The target is cytidine deaminase from Candidatus Saccharibacteria bacterium.

Target sequence: MTQDNVFIAPLKKLAKASKAQLGGVACFVLKNGAIISSGLNHNPTGKPMEMLVDGKLVSRPEVVHAEVAAIQAATANGVDLADATLLLTMSPCIKCAQQIVKTDIARVHYLYEWWDKAGLDTLRAANVKVKKVRQEK

Starting binder: DDDDEEDEEEEAKQRIKNYKTSAKVMRNQYGADDKFVKEYKTLMEAMIELLGSDDEEEKEKLYKRLEKFIERTVDGIIKKHGIKYAN

The predicted pose of the binder on its target:
Amino acid sequence: MTQDNVFIAPLKKLAKASKAQLGGVACFVLKNGAIISSGLNHNPTGKPMEMLVDGKLVSRPEVVHAEVAAIQAATANGVDLADATLLLTMSPCIKCAQQIVKTDIARVHYLYEWWDKAGLDTLRAANVKVKKVRQEK
Amino acid sequence: DDDDEEDEEEEAKQRIKNYKTSAKVMRNQYGADDKFVKEYKTLMEAMIELLGSDDEEEKEKLYKRLEKFIERTVDGIIKKHGIKYAN
């Protein structure tokens, strides 16, 4: 167990609380080694997270992503995000990356990489440091 | 390499110092009660005592205790997260 790894199992536990059939995503906002905000992908309307389009299960457009939820919660509570680290179960998509770069968040660490690398490329272009976290069994 | 060891030790020391500040944040933002905050303080004090120790087995035990503590924190976050994000 390393110092950085103490958040991995708790983050995965948070992600499992998601009602998303396509996959729960969770976020901790870390500053100075402490959780100062958190987020979980959810539908704020109370409706299901997904709908069927041409027989395929797709996320509903009103679904809030974990990183956006965490940023909104921090902002609503007056939490200073400068030099913070986002720890995510899944690397961000491009839309979420665009929201992250509007903040003073310095780092994004993730457990699993999303197939579309446009989010990570957006973060790198904005000088937000990115890191895939190595996991222990 | 001494530089790597000093950097890791200083980072751990800074992290431990900031856990005290984090206890206030957890109380104010996630509804942590006094018992929860006291347990966090006890864990942080134990981390500080082991700072600079060569006893890697004892450090590993403490990191495991901290991990389990953070998992219990998640139970509180899930409860408050549902209420907060529903607003």

Every structure and binding effect described here is a computed prediction, and nothing has been measured.

## Candidate 1

Q: What does R15Y do in the binder's first helix?

A: Predicted affinity is essentially unchanged. Like Arg15, the tyrosine hydrogen-bonds to target Gln3 and rests against Gly33, so a positive charge seems unnecessary here. Binder Glu60 and Glu67 lose their packing against target Met1 at no evident cost. The starting design stays.

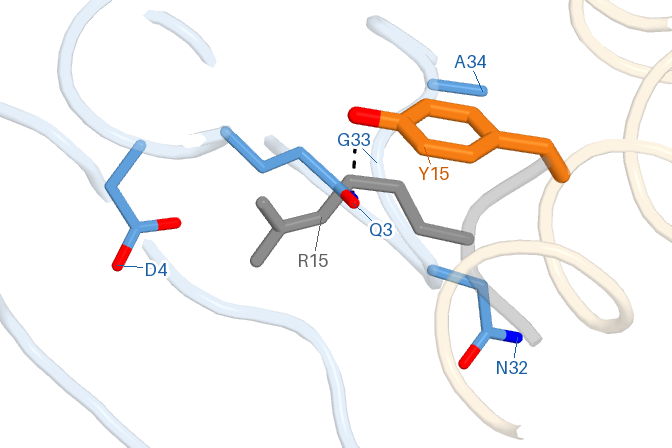
R15Y near target Gln3 and Gly33, with the old side chain gray, the new one orange and target residues blue. These views use one predicted model apiece and draw its polar contacts as dashes; only those that persist from model to model count as bonds in the text.

## Candidate 2

Q: How does V74Y, in the third helix, fare?

A: It is predicted to bind far more weakly. Val74 nestles among target Pro10, Lys13, Leu14 and Phe28, whereas the tyrosine version cannot be placed reliably. The ring is probably too large for this mostly nonpolar spot. Valine stays.

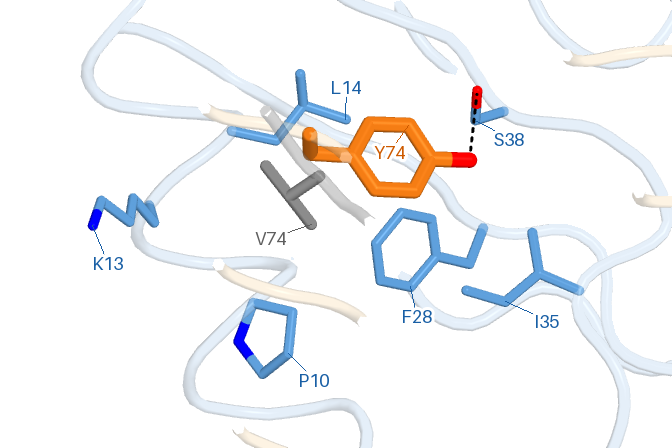
V74Y among target Pro10, Lys13, Leu14 and Phe28.

## Candidate 3

Q: What happens with Y19E and S22D together in the first helix?

A: The modelled interaction gets weaker. Tyr19 lies against target Gly33, and Ser22 grazes Ala34 and Ile35. With both changed, the binder's position is uncertain. Acidic groups may be poorly suited to these uncharged neighbours, but either change could be responsible. Neither is kept.

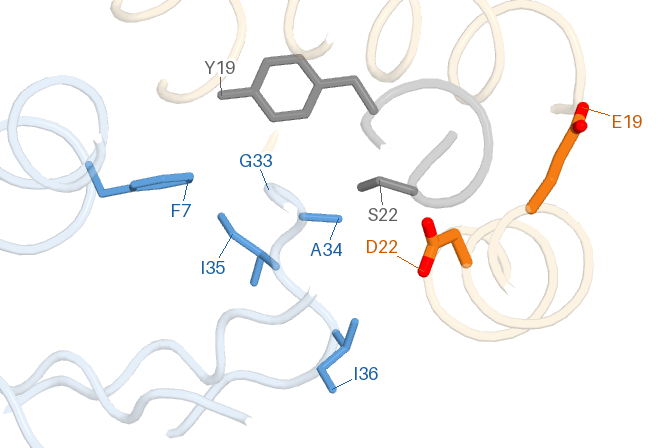
Y19E and S22D near target Gly33, Ala34 and Ile35.

## Candidate 4

Q: What is the effect of I78Y in the third helix?

A: Predicted affinity falls sharply. Ile78 makes hydrophobic contact with target Leu14 and Ala17, and with tyrosine there is no dependable model of the complex. A longer, rigid side chain with a polar tip plausibly fits badly against the target's helix. The starting design remains the best so far.

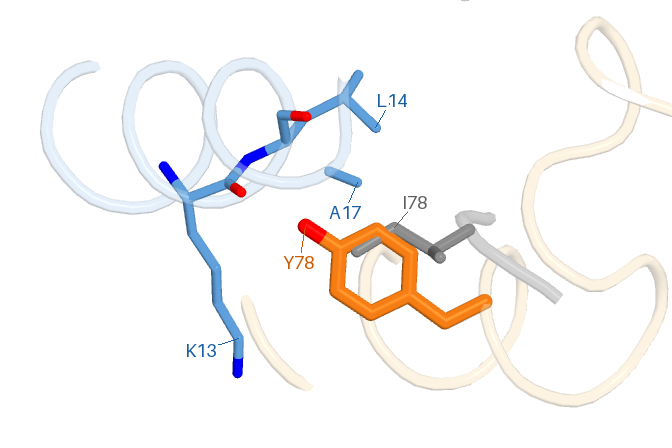
I78Y beside target Leu14 and Ala17.

## Candidate 5

Q: How do Q14A in the first helix and I70N in the third perform?

A: The pair is predicted to improve binding. Position 14 has no consistent target contact before or after. Ile70 touches target Val6, Phe7 and Pro10. Asn70 still meets Phe7 and Pro10 and hydrogen-bonds to the Val6 backbone, although binder Ile78 loses contact with target Leu14.

An amide that satisfies a backbone group can suit an otherwise nonpolar patch, but alanine also favors helices, so the credit cannot be divided. Both changes enter the best design so far.

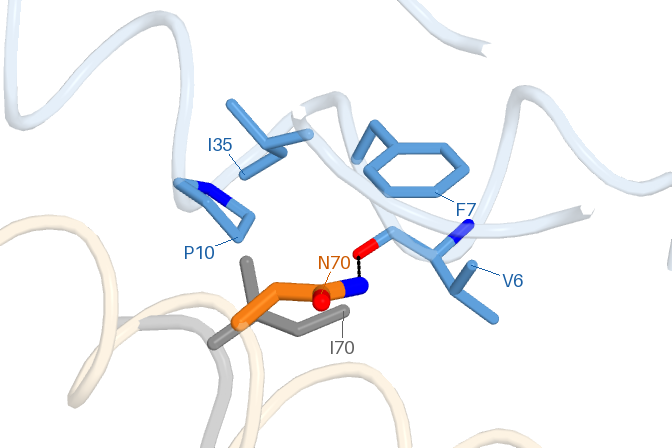
I70N beside target Val6, Phe7 and Pro10.

## Candidate 6

Q: What follows from E71L, the next position along the third helix?

A: Predicted affinity rises. Glu71 touches only target Pro10, while leucine spreads across Ala9, Pro10 and Lys13. A nonpolar side chain likely suits this surface, since even lysine has a hydrocarbon stem. In the first helix, Ile16 gains packing against target Asn32, and Thr21 a hydrogen bond to it. E71L is carried forward.

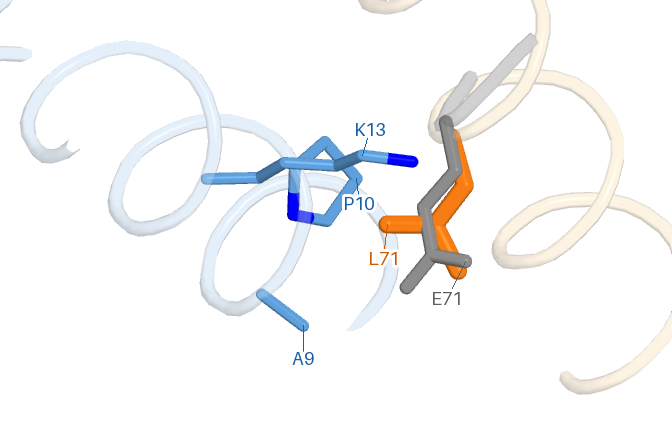
E71L against target Ala9, Pro10 and Lys13.

## Candidate 7

Q: Where do Y63M and E67D, both in the third helix, leave the design?

A: It ranks far worse than the best design so far. Tyr63 covers target Met1, Thr2, Gln3 and Val6, and Glu67 also leans on Val6. The candidate has no trustworthy bound arrangement. Losing the broad ring, shortening the acidic side chain, or both may leave the start of the target chain poorly held. Both changes are dropped.

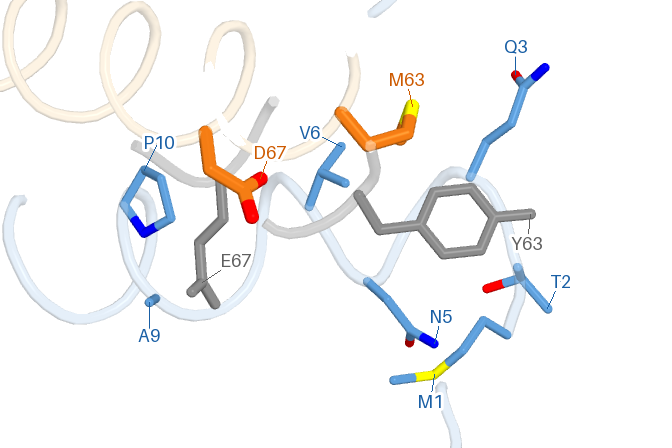
Y63M and E67D near target Met1, Thr2, Gln3 and Val6.

## Candidate 8

Q: What about E67N with V74H?

A: This candidate is predicted to bind much more weakly. Its placement is too uncertain to say what replaces the contacts of Glu67 with target Val6, or of Val74 with Pro10, Lys13, Leu14 and Phe28. Histidine, like tyrosine earlier, may crowd the space that valine fills, though the shorter residue at 67 could contribute. Neither change is adopted.

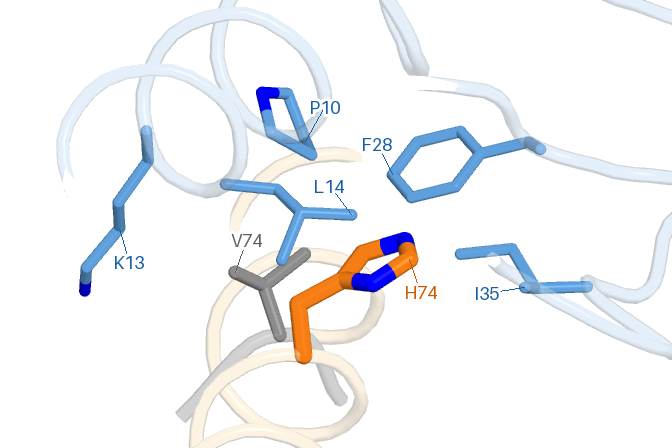
V74H, laid onto the earlier design's pose, among target Pro10, Lys13, Leu14 and Phe28.

## Candidate 9

Q: How does the third helix respond to Y63R and I77V?

A: The modelled interaction gets far weaker. Arg63 retains the contact with target Val6 but gives up those tyrosine makes with Met1, Thr2 and Gln3. Ile77 rests on target Ser38, whereas the smaller valine only brushes Ser38 and Leu14. Binder Ile16 and Asn18 also lose hold of target Asn32, while Asn70 picks up Ile35. Reduced coverage at both changed sites may explain the fall, and the pair is discarded.

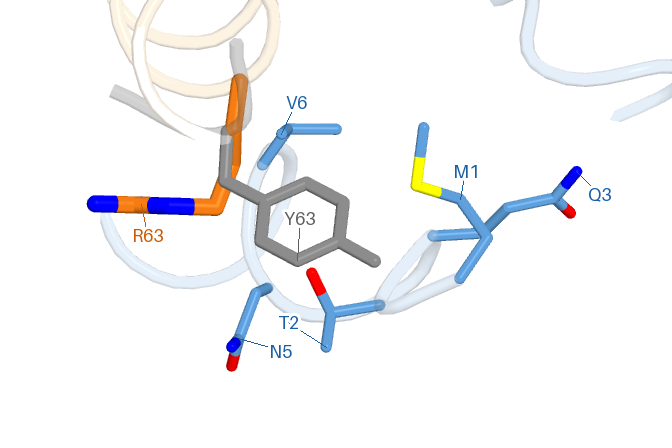
Y63R beside target Met1, Thr2, Gln3 and Val6.

## Candidate 10

Q: What do R15Q in the first helix and L66I in the third bring?

A: The candidate ranks about the same. In the best design so far, Arg15 sits near the like-charged target Arg107. Glutamine removes that pairing, and its backbone hydrogen-bonds to the backbone of target Asn32. Ile66 touches target Val6 just as leucine does, and binder Asn70 gains contact with target Ile35. Both positions appear tolerant, but the changes are not kept.

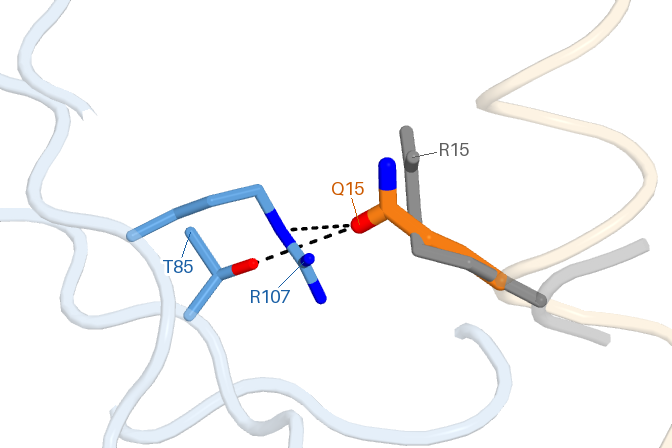
R15Q with target Thr85 and Arg107.

## Candidate 11

Q: What results from exchanging acidic residues in the third helix, with E67D and D75E?

A: The pair is predicted to impair binding severely. Glu67 lies against target Val6 and Asp75 forms a salt bridge with Lys13, but the altered binder finds no convincing position. Both charges are preserved, which suggests that side-chain length or helix preference matters. Every candidate that shortens Glu67 has fared badly, though always with a second change. Glu67 and Asp75 stay.

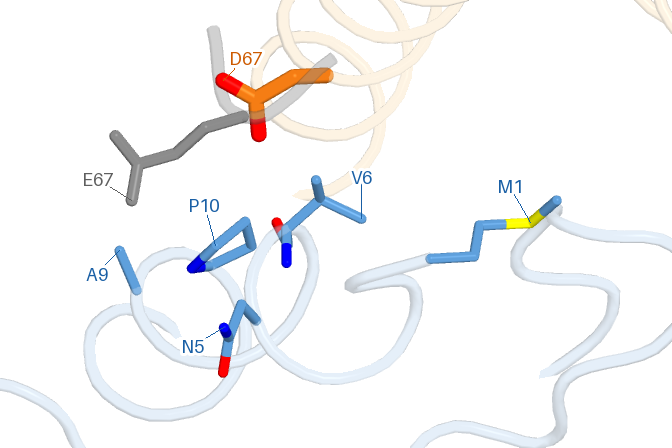
E67D near target Met1, Val6 and Pro10.

## Candidate 12

Q: What does I77L do alone?

A: Predicted affinity falls. Leucine, like valine before it, only skims target Leu14 and Ser38 and loses isoleucine's firmer contact with Ser38. Binder Ile16 and Asn18 again let go of target Asn32. Leucine and isoleucine are the same size, so shape seems to matter here. Ile77 is retained.

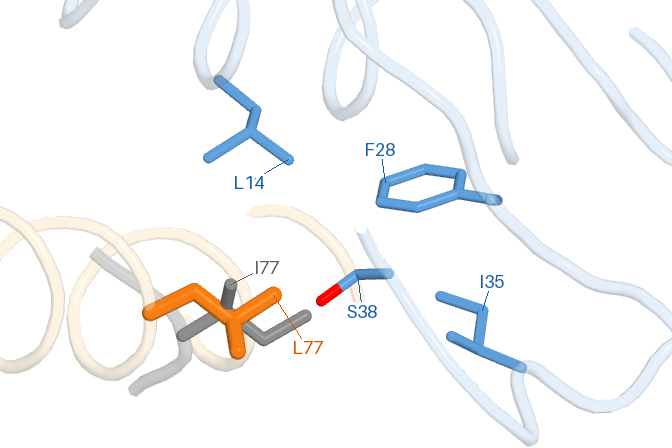
I77L near target Leu14 and Ser38.

## Candidate 13

Q: How does N18L fare in the first helix?

A: It ranks worse. Asn18 has a backbone hydrogen bond with target Asn32, which gives way to simple packing with leucine. Binder Ile16 and Thr21 lose their contacts with Asn32 too. A bulky hydrophobic group may sit awkwardly against this polar loop. The change is set aside.

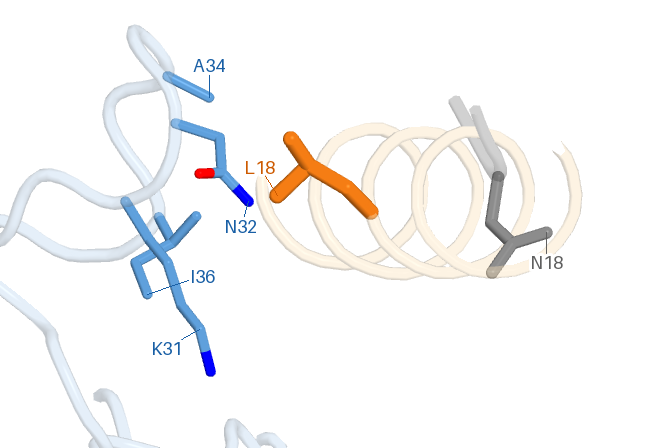
N18L near target Lys31 and Asn32, with the old binder laid onto the new pose.

## Candidate 14

Q: What comes of combining S22D with L71I?

A: The combination is predicted to bind more weakly. Ser22 lightly touches target Lys31, Asn32 and Ala34, while aspartate grazes only Ala34. Ile71 keeps target Pro10 but loses leucine's reach to Ala9 and Lys13. At target Asn32, binder Arg15 gains contact as Ile16 and Asn18 lose it.

Narrower coverage at 71 would fit the earlier result there, but S22D has now appeared in two weaker candidates and may share the blame. Neither change is kept.

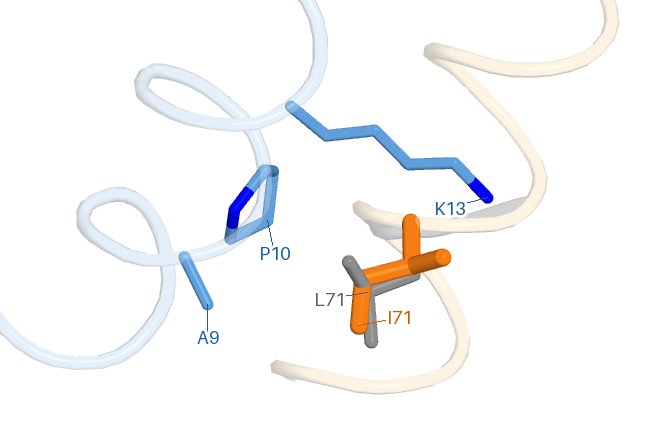
L71I beside target Ala9, Pro10 and Lys13.

## Candidate 15

Q: What is the effect of K24R in the first helix?

A: The modelled interaction gets stronger. Lys24 has no lasting contact with the target, whereas arginine, with its longer reach and broad hydrogen-donating tip, bonds to the backbone of target Asn77.

The binder also shifts. Its Asn18 now meets target Lys31 and trades its backbone bond with Asn32 for a different hydrogen bond. Thr21 reaches target Ile36, Ile16 leaves Asn32, and Arg15 moves away from target Arg107. The gain may reflect both the new bond and this reseating. K24R joins the best design so far.

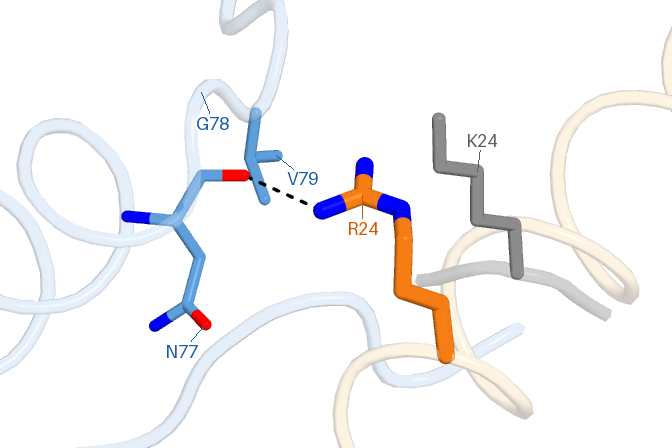
K24R near target Asn77, Gly78 and Val79.

## Candidate 16

Q: What happens with Q29N, further along the first helix?

A: It is predicted to impair binding. Glutamine and the shorter asparagine both rest against target Asn77, so the local contact explains little. The cost may lie elsewhere, as binder Thr21 loses target Val79 and binder Tyr85 loses its hydrogen bond to target His42. The best design so far is unchanged.

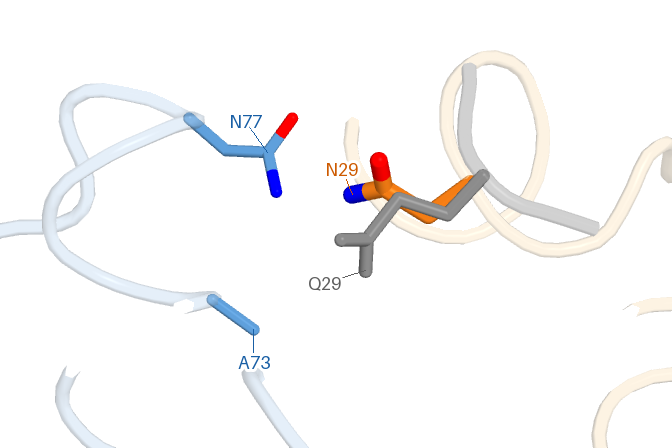
Q29N near target Ala73 and Asn77.

## Candidate 17

Q: How do N18A and Q29N perform together?

A: The pair is predicted to bind more tightly. Ala18 gives up asparagine's packing against target Lys31 and its hydrogen bond to Asn32, and only brushes these residues, Ala34 and Ile36. Asn29 now hydrogen-bonds to target Asn77, which glutamine merely touches, and binder Tyr30 gains a bond to the backbone of target Ser38.

Since Q29N alone ranks worse, N18A makes the difference, at least alongside Asn29. A small residue may let the helix settle into a better position, consistent with the setback from leucine. Both changes are kept.

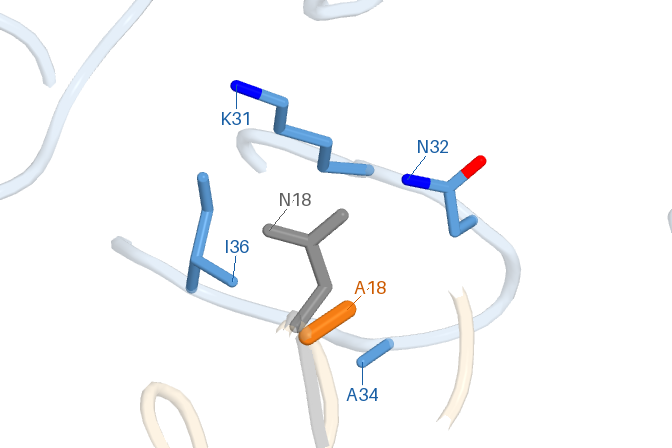
N18A near target Lys31, Asn32, Ala34 and Ile36.

## The resulting design

Candidate 17 is the best overall, carrying Q14A, N18A, K24R, Q29N, I70N and E71L. It ranks far better than the start, and its interface is predicted with confidence.

Final binder: DDDDEEDEEEEAKARIKAYKTSARVMRNNYGADDKFVKEYKTLMEAMIELLGSDDEEEKEKLYKRLEKFNLRTVDGIIKKHGIKYAN

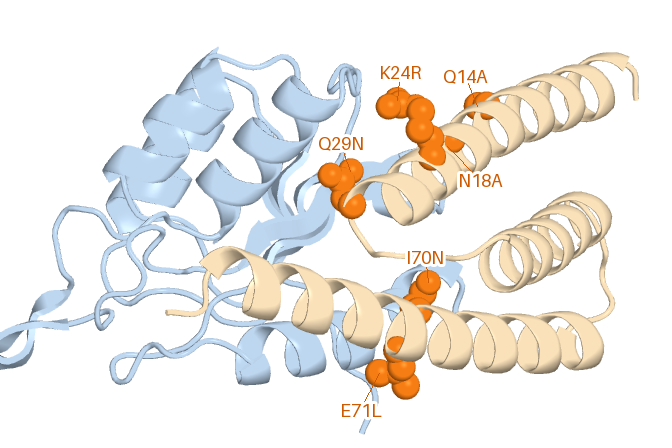
The final complex, with the target pale blue, the binder pale orange and side chains that differ from the start as orange spheres.

## What this target wants

Along the binder's third helix, the predictions favor closely fitted aliphatic side chains: Leu71 over target Ala9, Pro10 and Lys13, Val74 among Pro10, Lys13, Leu14 and Phe28, and Ile77 and Ile78 against Leu14. The preferred design also keeps the broad Tyr63 ring and long Glu67 over target Met1 and Val6, uses Asn70 to bond with the Val6 backbone, and pairs Asp75 with Lys13. Support for these last choices comes only from combined changes.

In the first helix, the predictions favor Arg24 reaching the backbone of target Asn77, and a small Ala18 combined with Asn29 bonding to that same asparagine. Binder Tyr30 and Tyr85 add hydrogen bonds to target Ser38 and His42. Positions 15 and 66 appear more forgiving.

The predictions argue against rings at 74 or 78, leucine at 18 or 77, and Asn29 without Ala18. More tentatively, they disfavor replacing Tyr63, shortening Glu67, isoleucine at 71, and acidic residues at 19 or 22.